Mutations in an antibody Fv against a blue copper domain protein

The target was a blue (type 1) copper domain-containing protein from Chitinophagaceae.

Target sequence (residues named without a prefix): MKFSIGSLTVSSGTTVTWINDDDMAHTVTADDNSFNSGSLKKGDSYKHTFSGAGTYPYHCTFHPTMKANVVVSY

Starting Fv (heavy chain H: and light chain L:, each numbered sequentially): VH: QVQLVQSGAEVKKPGASVKVSCKASGYTFEDYAINWVRQAPGQGLEWMGDISPLSGYTQYDKKFQGRVTMTRDTSISTAYMELSRLRSDDTAVYYCARRSDEDEDTLAFAVWGQGTTVTVSS VL: DIQMTQSPSFLSASVGDRVTITCRASQGISDDLAWYQQKPEKAPKRLIYAADTLQSGVPSRFSGSGSGTEFTLTISSLQPEDFATYYCQQAYIAPYTFGQGTKLEIK

Computed backbone of the complex, before any changes:
């Protein structure tokens, strides 16, 4: 299991949307707890707006080996 | 078979710390978060936090934030929960638990350790 | 945080009775609700997950229903081994909170 994009670079103020297209549930959970989608079923989506520059690693709570990050630039 | 085996009972004084271990077997330890749940005598179940064994990443209930530390040693497939500055109301049975490997749709806990009784008394 | 409220807290019933225990979430949790049975001095046993999915090996007299904020556990014909404490838990978002429990005793 993988997130479709392992590292996504966006500018400050960007809203990122995650969509679960899998038959199994996933979460989008920040490693530092700054955002958490809760359980996303197939077809569910989650949005988060990144305001601060930095790197935001995240994972799936169902599948600890599923990880990715968002890199926020100015 | 999937199994979680916990360390033995502990008696502590107020102000001390306790560290409970949870040894996993029968599965790949890194693939599943370990959750910690406690139950005071005659009371309900209370989720304390979890740890993702591969990364070491933790989530804590805010009630325990600042007093609880969850760690693991992947080389021996063991998770740990340490609770500091113990009070008498920390007297409880402490459980480790994880979800089933069959359940793709739930984080709820199918596999439980046997529990560890921690008694805090002056 | 999502609060889980069970009703009733205590229930007295006879073998053969049909009983219903309810669980209410303070906000929507989709179907991410589990039910556990706990007997004295034992770890909880998961009966139902995903609101209505029966755990393998659990008798069919147990059933679950609901979604969103309102959930029920039903035991269609009580057996002597069903006298225990029952807990609901939301598994939607951490902290994965439990209801306060329902103690089911023989009348």
């Amino acid at each position: 299991m993988k997130f479709s994009i392992g590292s996504l670079t966006v500018s400050s103020g960007t809203t990122v949307t995650w969509i679960n297209d899998d038959d199994m549930a996933h979460t989008v959970t920040a490693d530092d707890n700054s955002f958490n989608s809760g359980s996303l079923k197939k077809g569910d989506s989650y949005k988060h707006t990144f305001s601060g520059a930095g790197t935001y690693p995240y994972h799936c709570t169902f599948h600890p080996t599923m990880k990715a990050n968002v890199v926020v630039s100015y | 078979q999937v199994q979680l085996v916990q360390s033995g009972a502990e008696v502590k004084k107020p102000g001390a710390s306790v560290k409970v271990s949870c040894k996993a077997s029968g599965y790949t330890f890194e693939d599943y978060a370990i959750n910690w749940v406690r139950q005071a005598p005659g009371q309900g179940l209370e989720w304390m936090g979890d740890i993702s064994p591969l990364s070491g990443y933790t989530q804590y209930d805010k009630k325990f934030q600042g007093r609880v530390t969850m760690t693991r040693d992947t080389s021996i497939s063991t998770a740990y929960m340490e609770l500091s500055r113990l009070r008498s109301d920390d007297t409880a049975v402490y459980y480790c638990a994880r979800r089933s490997d069959e359940d793709e749709d739930t984080l709820a806990f199918a596999v439980w350790g046997q529990g560890t009784t921690v008694t805090v008394s002056s | 945080d999502i609060q889980m409220t069970q009703s009733p807290s205590f229930l007295s019933a006879s073998v053969g009775d049909r009983v219903t225990i309810t669980c209410r979430a303070s906000q929507g949790i989709s179907d991410d609700l589990a039910w556990y049975q706990q007997k004295p001095e034992k770890a909880p046993k998961r009966l139902i997950y995903a609101a209505d999915t029966l755990q393998s090996g659990v008798p069919s007299r147990f059933s679950g229903s609901g979604s969103g904020t309102e959930f029920t556990l039903t035991i269609s014909s009580l057996q002597p081994e069903d006298f225990a404490t029952y807990y609901c838990q939301q598994a939607y978002i951490a902290p994965y909170t439990f209801g306060q429990g329902t103690k089911l005793e023989i009348k």

All structures and outcomes here were predicted by computer, not measured in an experiment.

Trial 1. H:E104Y, in CDR-H3, was predicted to impair binding relative to the starting design, the first parent. H:Glu104 had no stable contact with the target, and the tyrosine variant could not be placed reliably, so the contacts did not explain the loss.

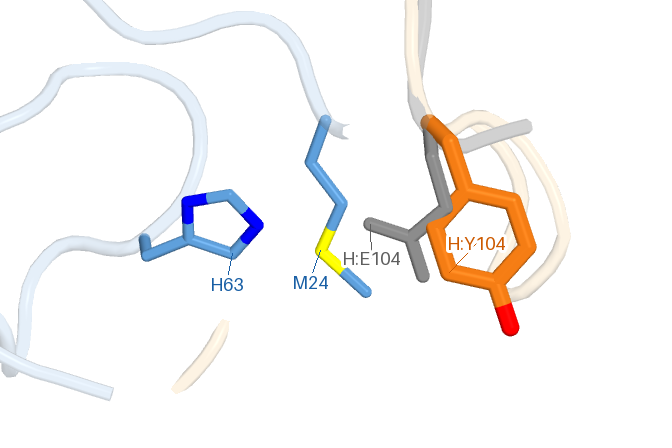
H:E104Y near Met24 and His63, with the old side chain in gray, the new one in orange and target residues in blue. Throughout, dashed lines are the polar contacts of just the one model drawn; a bond that most other predictions lack is treated as absent in the text.

Trial 2. With H:E104L at the same position, computed binding went down sharply. Again no dependable complex emerged. Leucine is smaller than tyrosine yet cost more, so bulk alone seemed an unlikely cause.

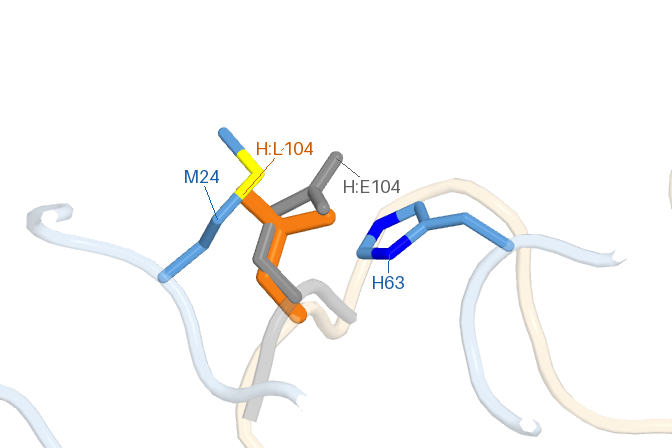
H:E104L, superimposed on the parent's pose, with target Met24 and His63.

Trial 3. H:L107I, also in CDR-H3, made the modelled interaction weaker. H:Leu107 had rested against target Thr61 and Phe62, whereas the variant's placement was uncertain. Isoleucine has the same volume but branches closer to the backbone, suggesting that this patch depended on shape as well as hydrophobicity.

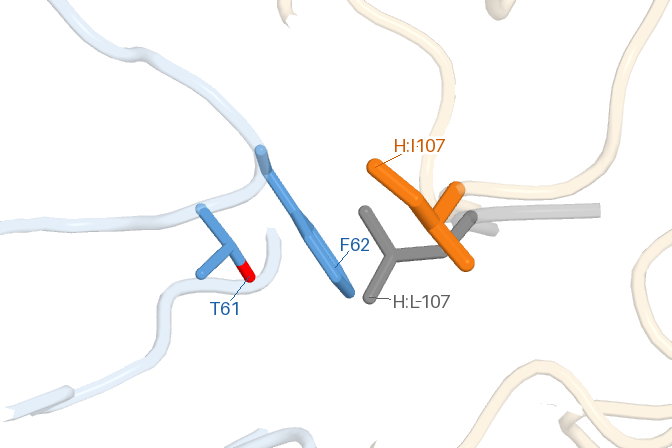
H:L107I with target Thr61 and Phe62.

Trial 4. H:L107W was predicted to impair binding severely. No reliable arrangement replaced leucine's packing against Thr61 and Phe62 of the target. The rigid indole ring was probably too large for the space that leucine filled.

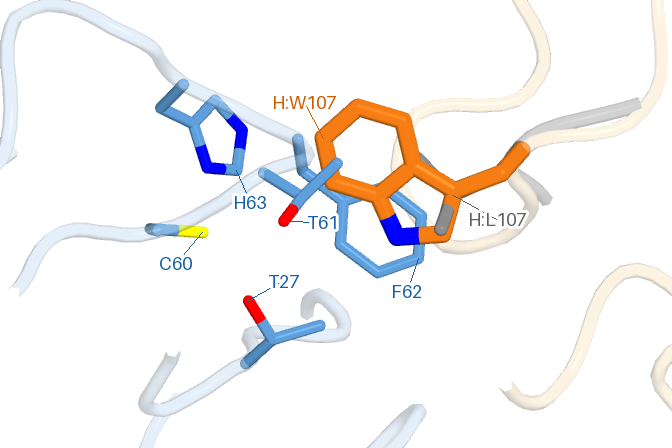
H:L107W, overlaid on the parent's pose, with target Thr27, Cys60, Thr61, Phe62 and His63.

Trial 5. H:D105F, in CDR-H3, left computed binding about the same, and the parent was kept. H:Asp105 had grazed target Asp23, Met24, Ala25, Lys41 and Phe62. Phenylalanine brushed all of these except Lys41, but its added hydrophobic surface found no close packing.

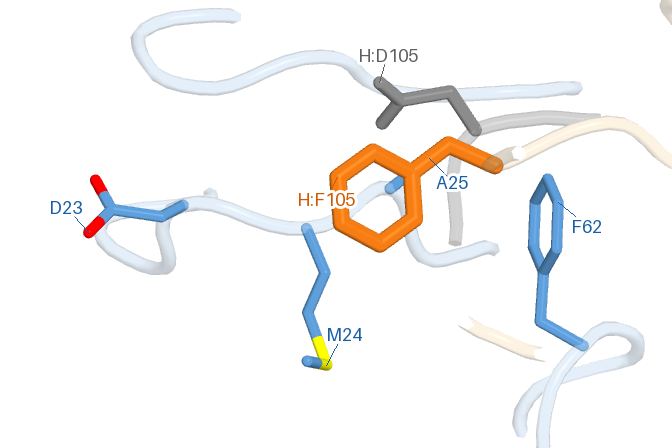
H:D105F with target Asp23, Met24, Ala25 and Phe62.

Trial 6. After H:E104V, the modelled interaction was essentially unchanged. Where glutamate had lacked a lasting contact, the valine backbone formed a hydrogen bond with the backbone of target Ala25, for no net gain. Why valine was tolerated when leucine and tyrosine were not remained unclear, and H:Glu104 stayed.

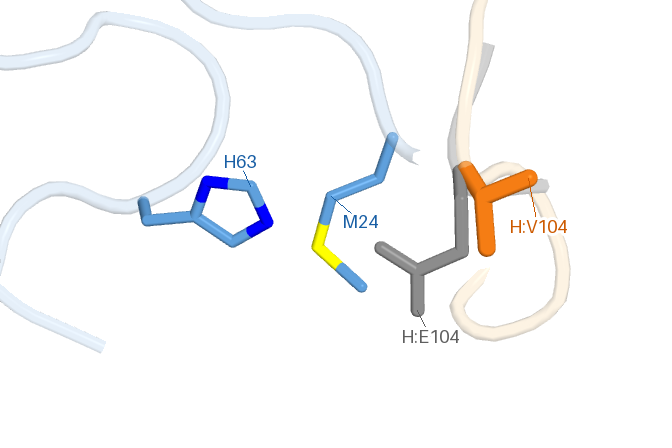
H:E104V with target Met24 and His63.

Trial 7. L:I93Q, in CDR-L3, sent computed binding down. L:Ile93 had lain against target Asn36 and Gly38, while the glutamine variant had no well-defined position on the target. Glycine leaves its backbone open to close packing, which a flexible, polar side chain may have supplied less well.

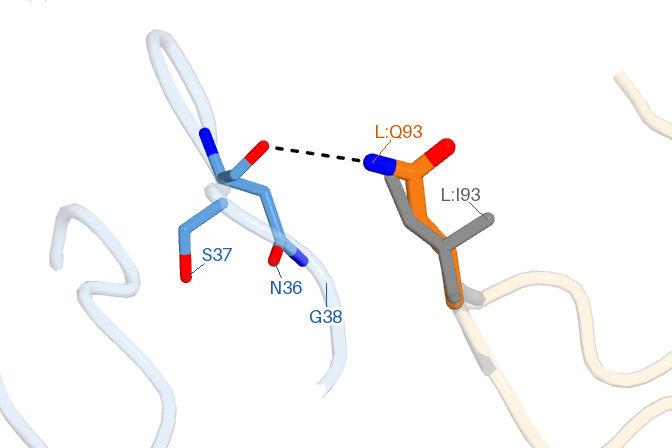
L:I93Q with target Asn36, Ser37 and Gly38.

Trial 8. L:I93S was likewise predicted to impair binding. The complex was too uncertain to show new contacts, but the small, polar serine plausibly could not cover the surface that isoleucine had covered at target Asn36 and Gly38.

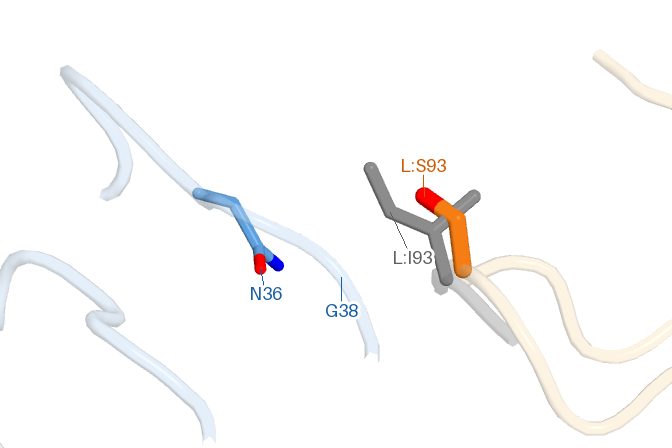
L:I93S with target Asn36 and Gly38.

Trial 9. With L:Y96R, in CDR-L3, the modelled interaction got much weaker. L:Tyr96 had only skimmed target Thr61, and the variant could not be positioned with confidence, so direct contacts explained little. This position often lies where the heavy and light domains meet, and exchanging a ring for a charge there might have unsettled the binding loops.

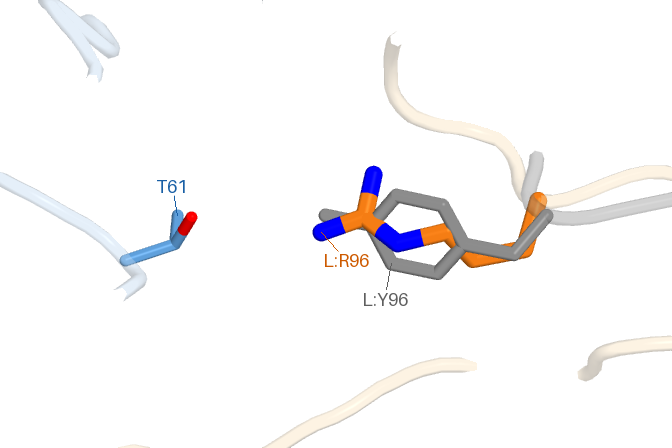
L:Y96R with target Thr61.

Trial 10. L:Y92K, in CDR-L3, was predicted to improve binding, and the variant became the parent. L:Tyr92 had packed against target Gly38 and Ser39, with a hydrogen bond between its backbone and that of Ser39. Lysine gave up the packing, kept that bond and added one from its side chain to the Ser39 backbone. Elsewhere, H:Gln59 gained a hydrogen bond to target Asn36. The new polar contacts apparently outweighed the loss of the ring.

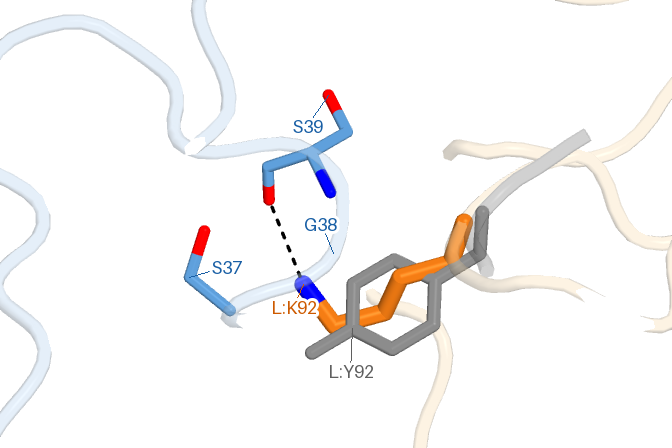
L:Y92K with target Ser37, Gly38 and Ser39.

Trial 11. H:R99Y, in CDR-H3, brought computed binding down from that of the new parent. H:Arg99 had packed against target Phe62 and hydrogen-bonded to its backbone. Tyrosine did both and also bonded to the Thr61 backbone, so the contacts did not account for the decline. Arginine's charge or flexibility may have mattered.

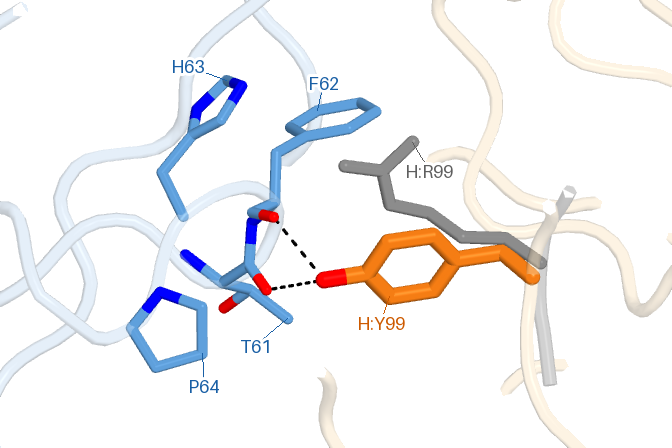
H:R99Y with target Thr61, Phe62, His63 and Pro64.

Trial 12. L:I93F weakened the modelled interaction. Phenylalanine still met target Gly38 but leaned on Ser37 instead of Asn36, and the hydrogen bond from H:Gln59 to Asn36 disappeared. Taken with the glutamine and serine variants, this suggested that isoleucine's particular fit beside Asn36 mattered more than hydrophobicity alone.

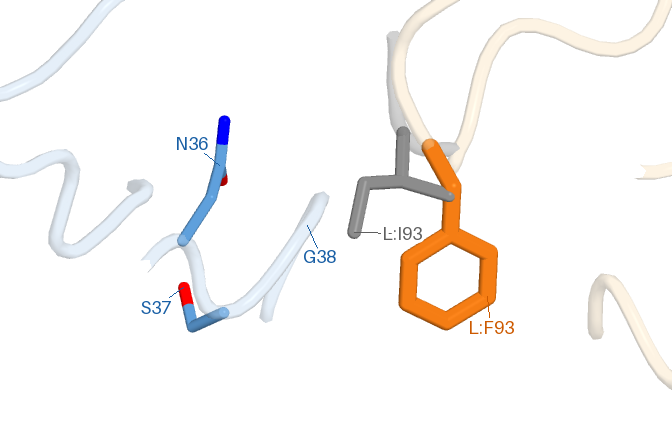
L:I93F with target Asn36, Ser37 and Gly38.

Trial 13. With H:Y32L, in CDR-H1, computed binding went up, and the mutation was carried forward. H:Tyr32 had made only glancing contact with target Pro64, and leucine had no persistent contact at all. The added packing lay elsewhere: H:Leu54 against Pro64, H:Asp103 against Met24, and H:Tyr57 against His59, the last also seen in the starting design. The smaller side chain may have let neighbouring loops settle closer to the target.

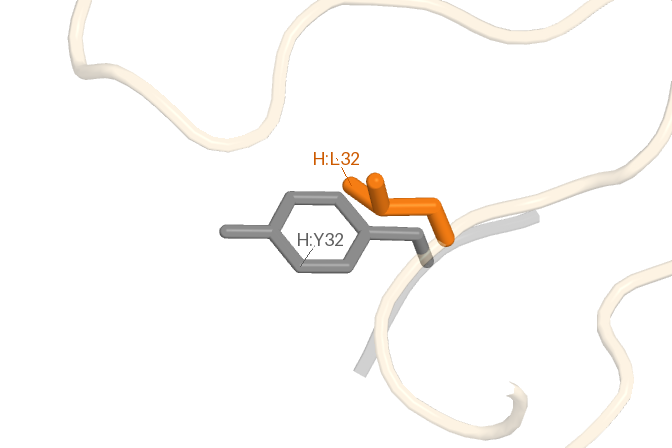
H:Y32L, with no target residue near enough to be drawn.

Trial 14. H:S55M, in CDR-H2, made the modelled interaction stronger and was added to the parent. H:Ser55 had not engaged the target consistently, whereas methionine lightly touched Pro64 and Lys67. Its longer, nonpolar side chain may have extended the interface, although such faint contacts offered only a partial explanation.

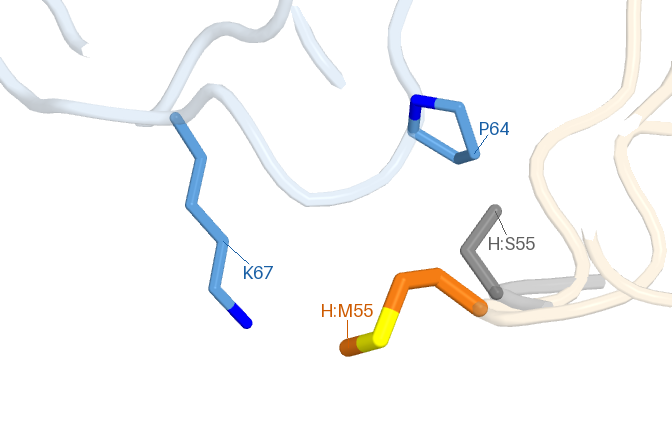
H:S55M with target Pro64 and Lys67.

Trial 15. L:K92N was predicted to impair binding, so lysine stayed. Asparagine preserved the backbone pairing with target Ser39 but lost the side-chain hydrogen bond, and H:Leu54 no longer packed against Pro64. Asparagine was probably too short to reach as lysine did. Tyrosine had also lacked this bond, which supported a role for it.

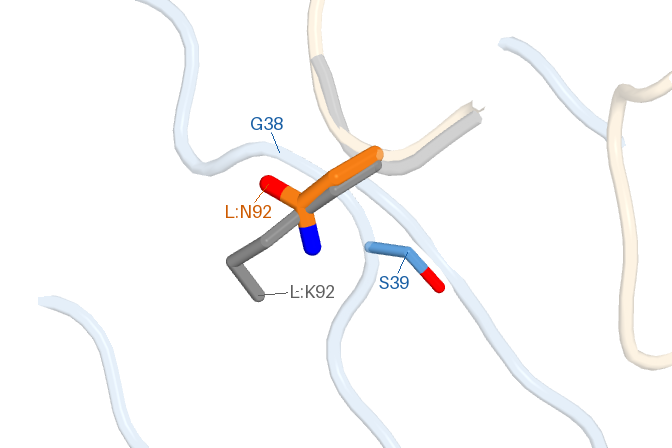
L:K92N with target Gly38 and Ser39.

Trial 16. L:D31A, in CDR-L1, made no appreciable difference to computed binding and was not adopted. L:Asp31 had formed a salt bridge with target Lys41, and alanine made no lasting contact. Neighbouring L:Asp32 also paired with Lys41, which may have made the lost bridge dispensable.

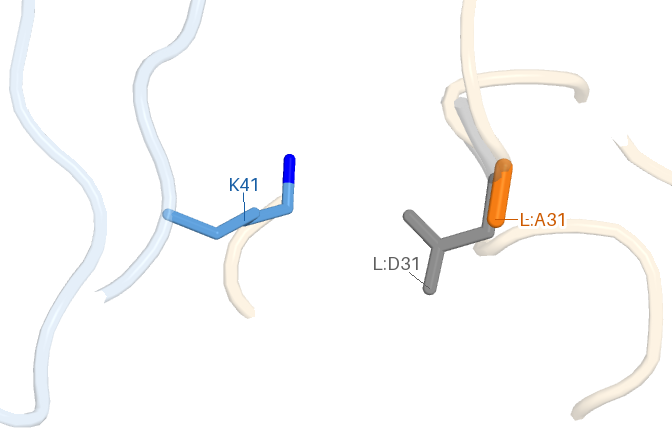
L:D31A with target Lys41.

The best design overall combined L:Y92K, H:Y32L and H:S55M. Its interface was modelled with confidence, and its predicted binding was far stronger than that of the starting design.

Final Fv: VH: QVQLVQSGAEVKKPGASVKVSCKASGYTFEDLAINWVRQAPGQGLEWMGDISPLMGYTQYDKKFQGRVTMTRDTSISTAYMELSRLRSDDTAVYYCARRSDEDEDTLAFAVWGQGTTVTVSS VL: DIQMTQSPSFLSASVGDRVTITCRASQGISDDLAWYQQKPEKAPKRLIYAADTLQSGVPSRFSGSGSGTEFTLTISSLQPEDFATYYCQQAKIAPYTFGQGTKLEIK

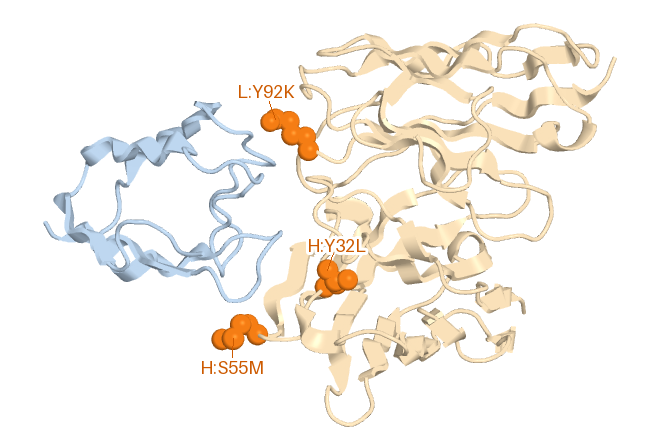
The whole final complex, with the target in pale blue, the binder in pale orange and the side chains that differ from the start as orange spheres.

Around target Thr61 and Phe62, the predictions favored leucine at H:107 for close packing and arginine at H:99 for packing combined with a hydrogen bond to the backbone. Along Asn36 to Ser39, they favored the branched, nonpolar L:Ile93 beside a long hydrogen-bond donor, L:Lys92, with H:Gln59 bonding to Asn36. Target Lys41 was met by the acidic L:Asp31 and L:Asp32, though the former could be spared.

Near target Pro64 and Lys67, the favored design offered nonpolar H:Leu54 and H:Met55, with H:Leu32 apparently helping indirectly. The rest of its interface came from H:Tyr57 against Asp31 and His59, the H:Thr58 backbone at Asn33, and H:Asp103 and H:Asp105 around Met24 and Ala25. Of this last group, only H:Asp105 was varied.

The predictions argued against changing the branching or adding bulk at H:107, polar or aromatic replacements at L:93, and a short amide at L:92. They also disfavored tyrosine at H:99, arginine at L:96, and leucine or tyrosine at H:104. At those last two positions, little contact with the target did not mean that a residue could be changed freely.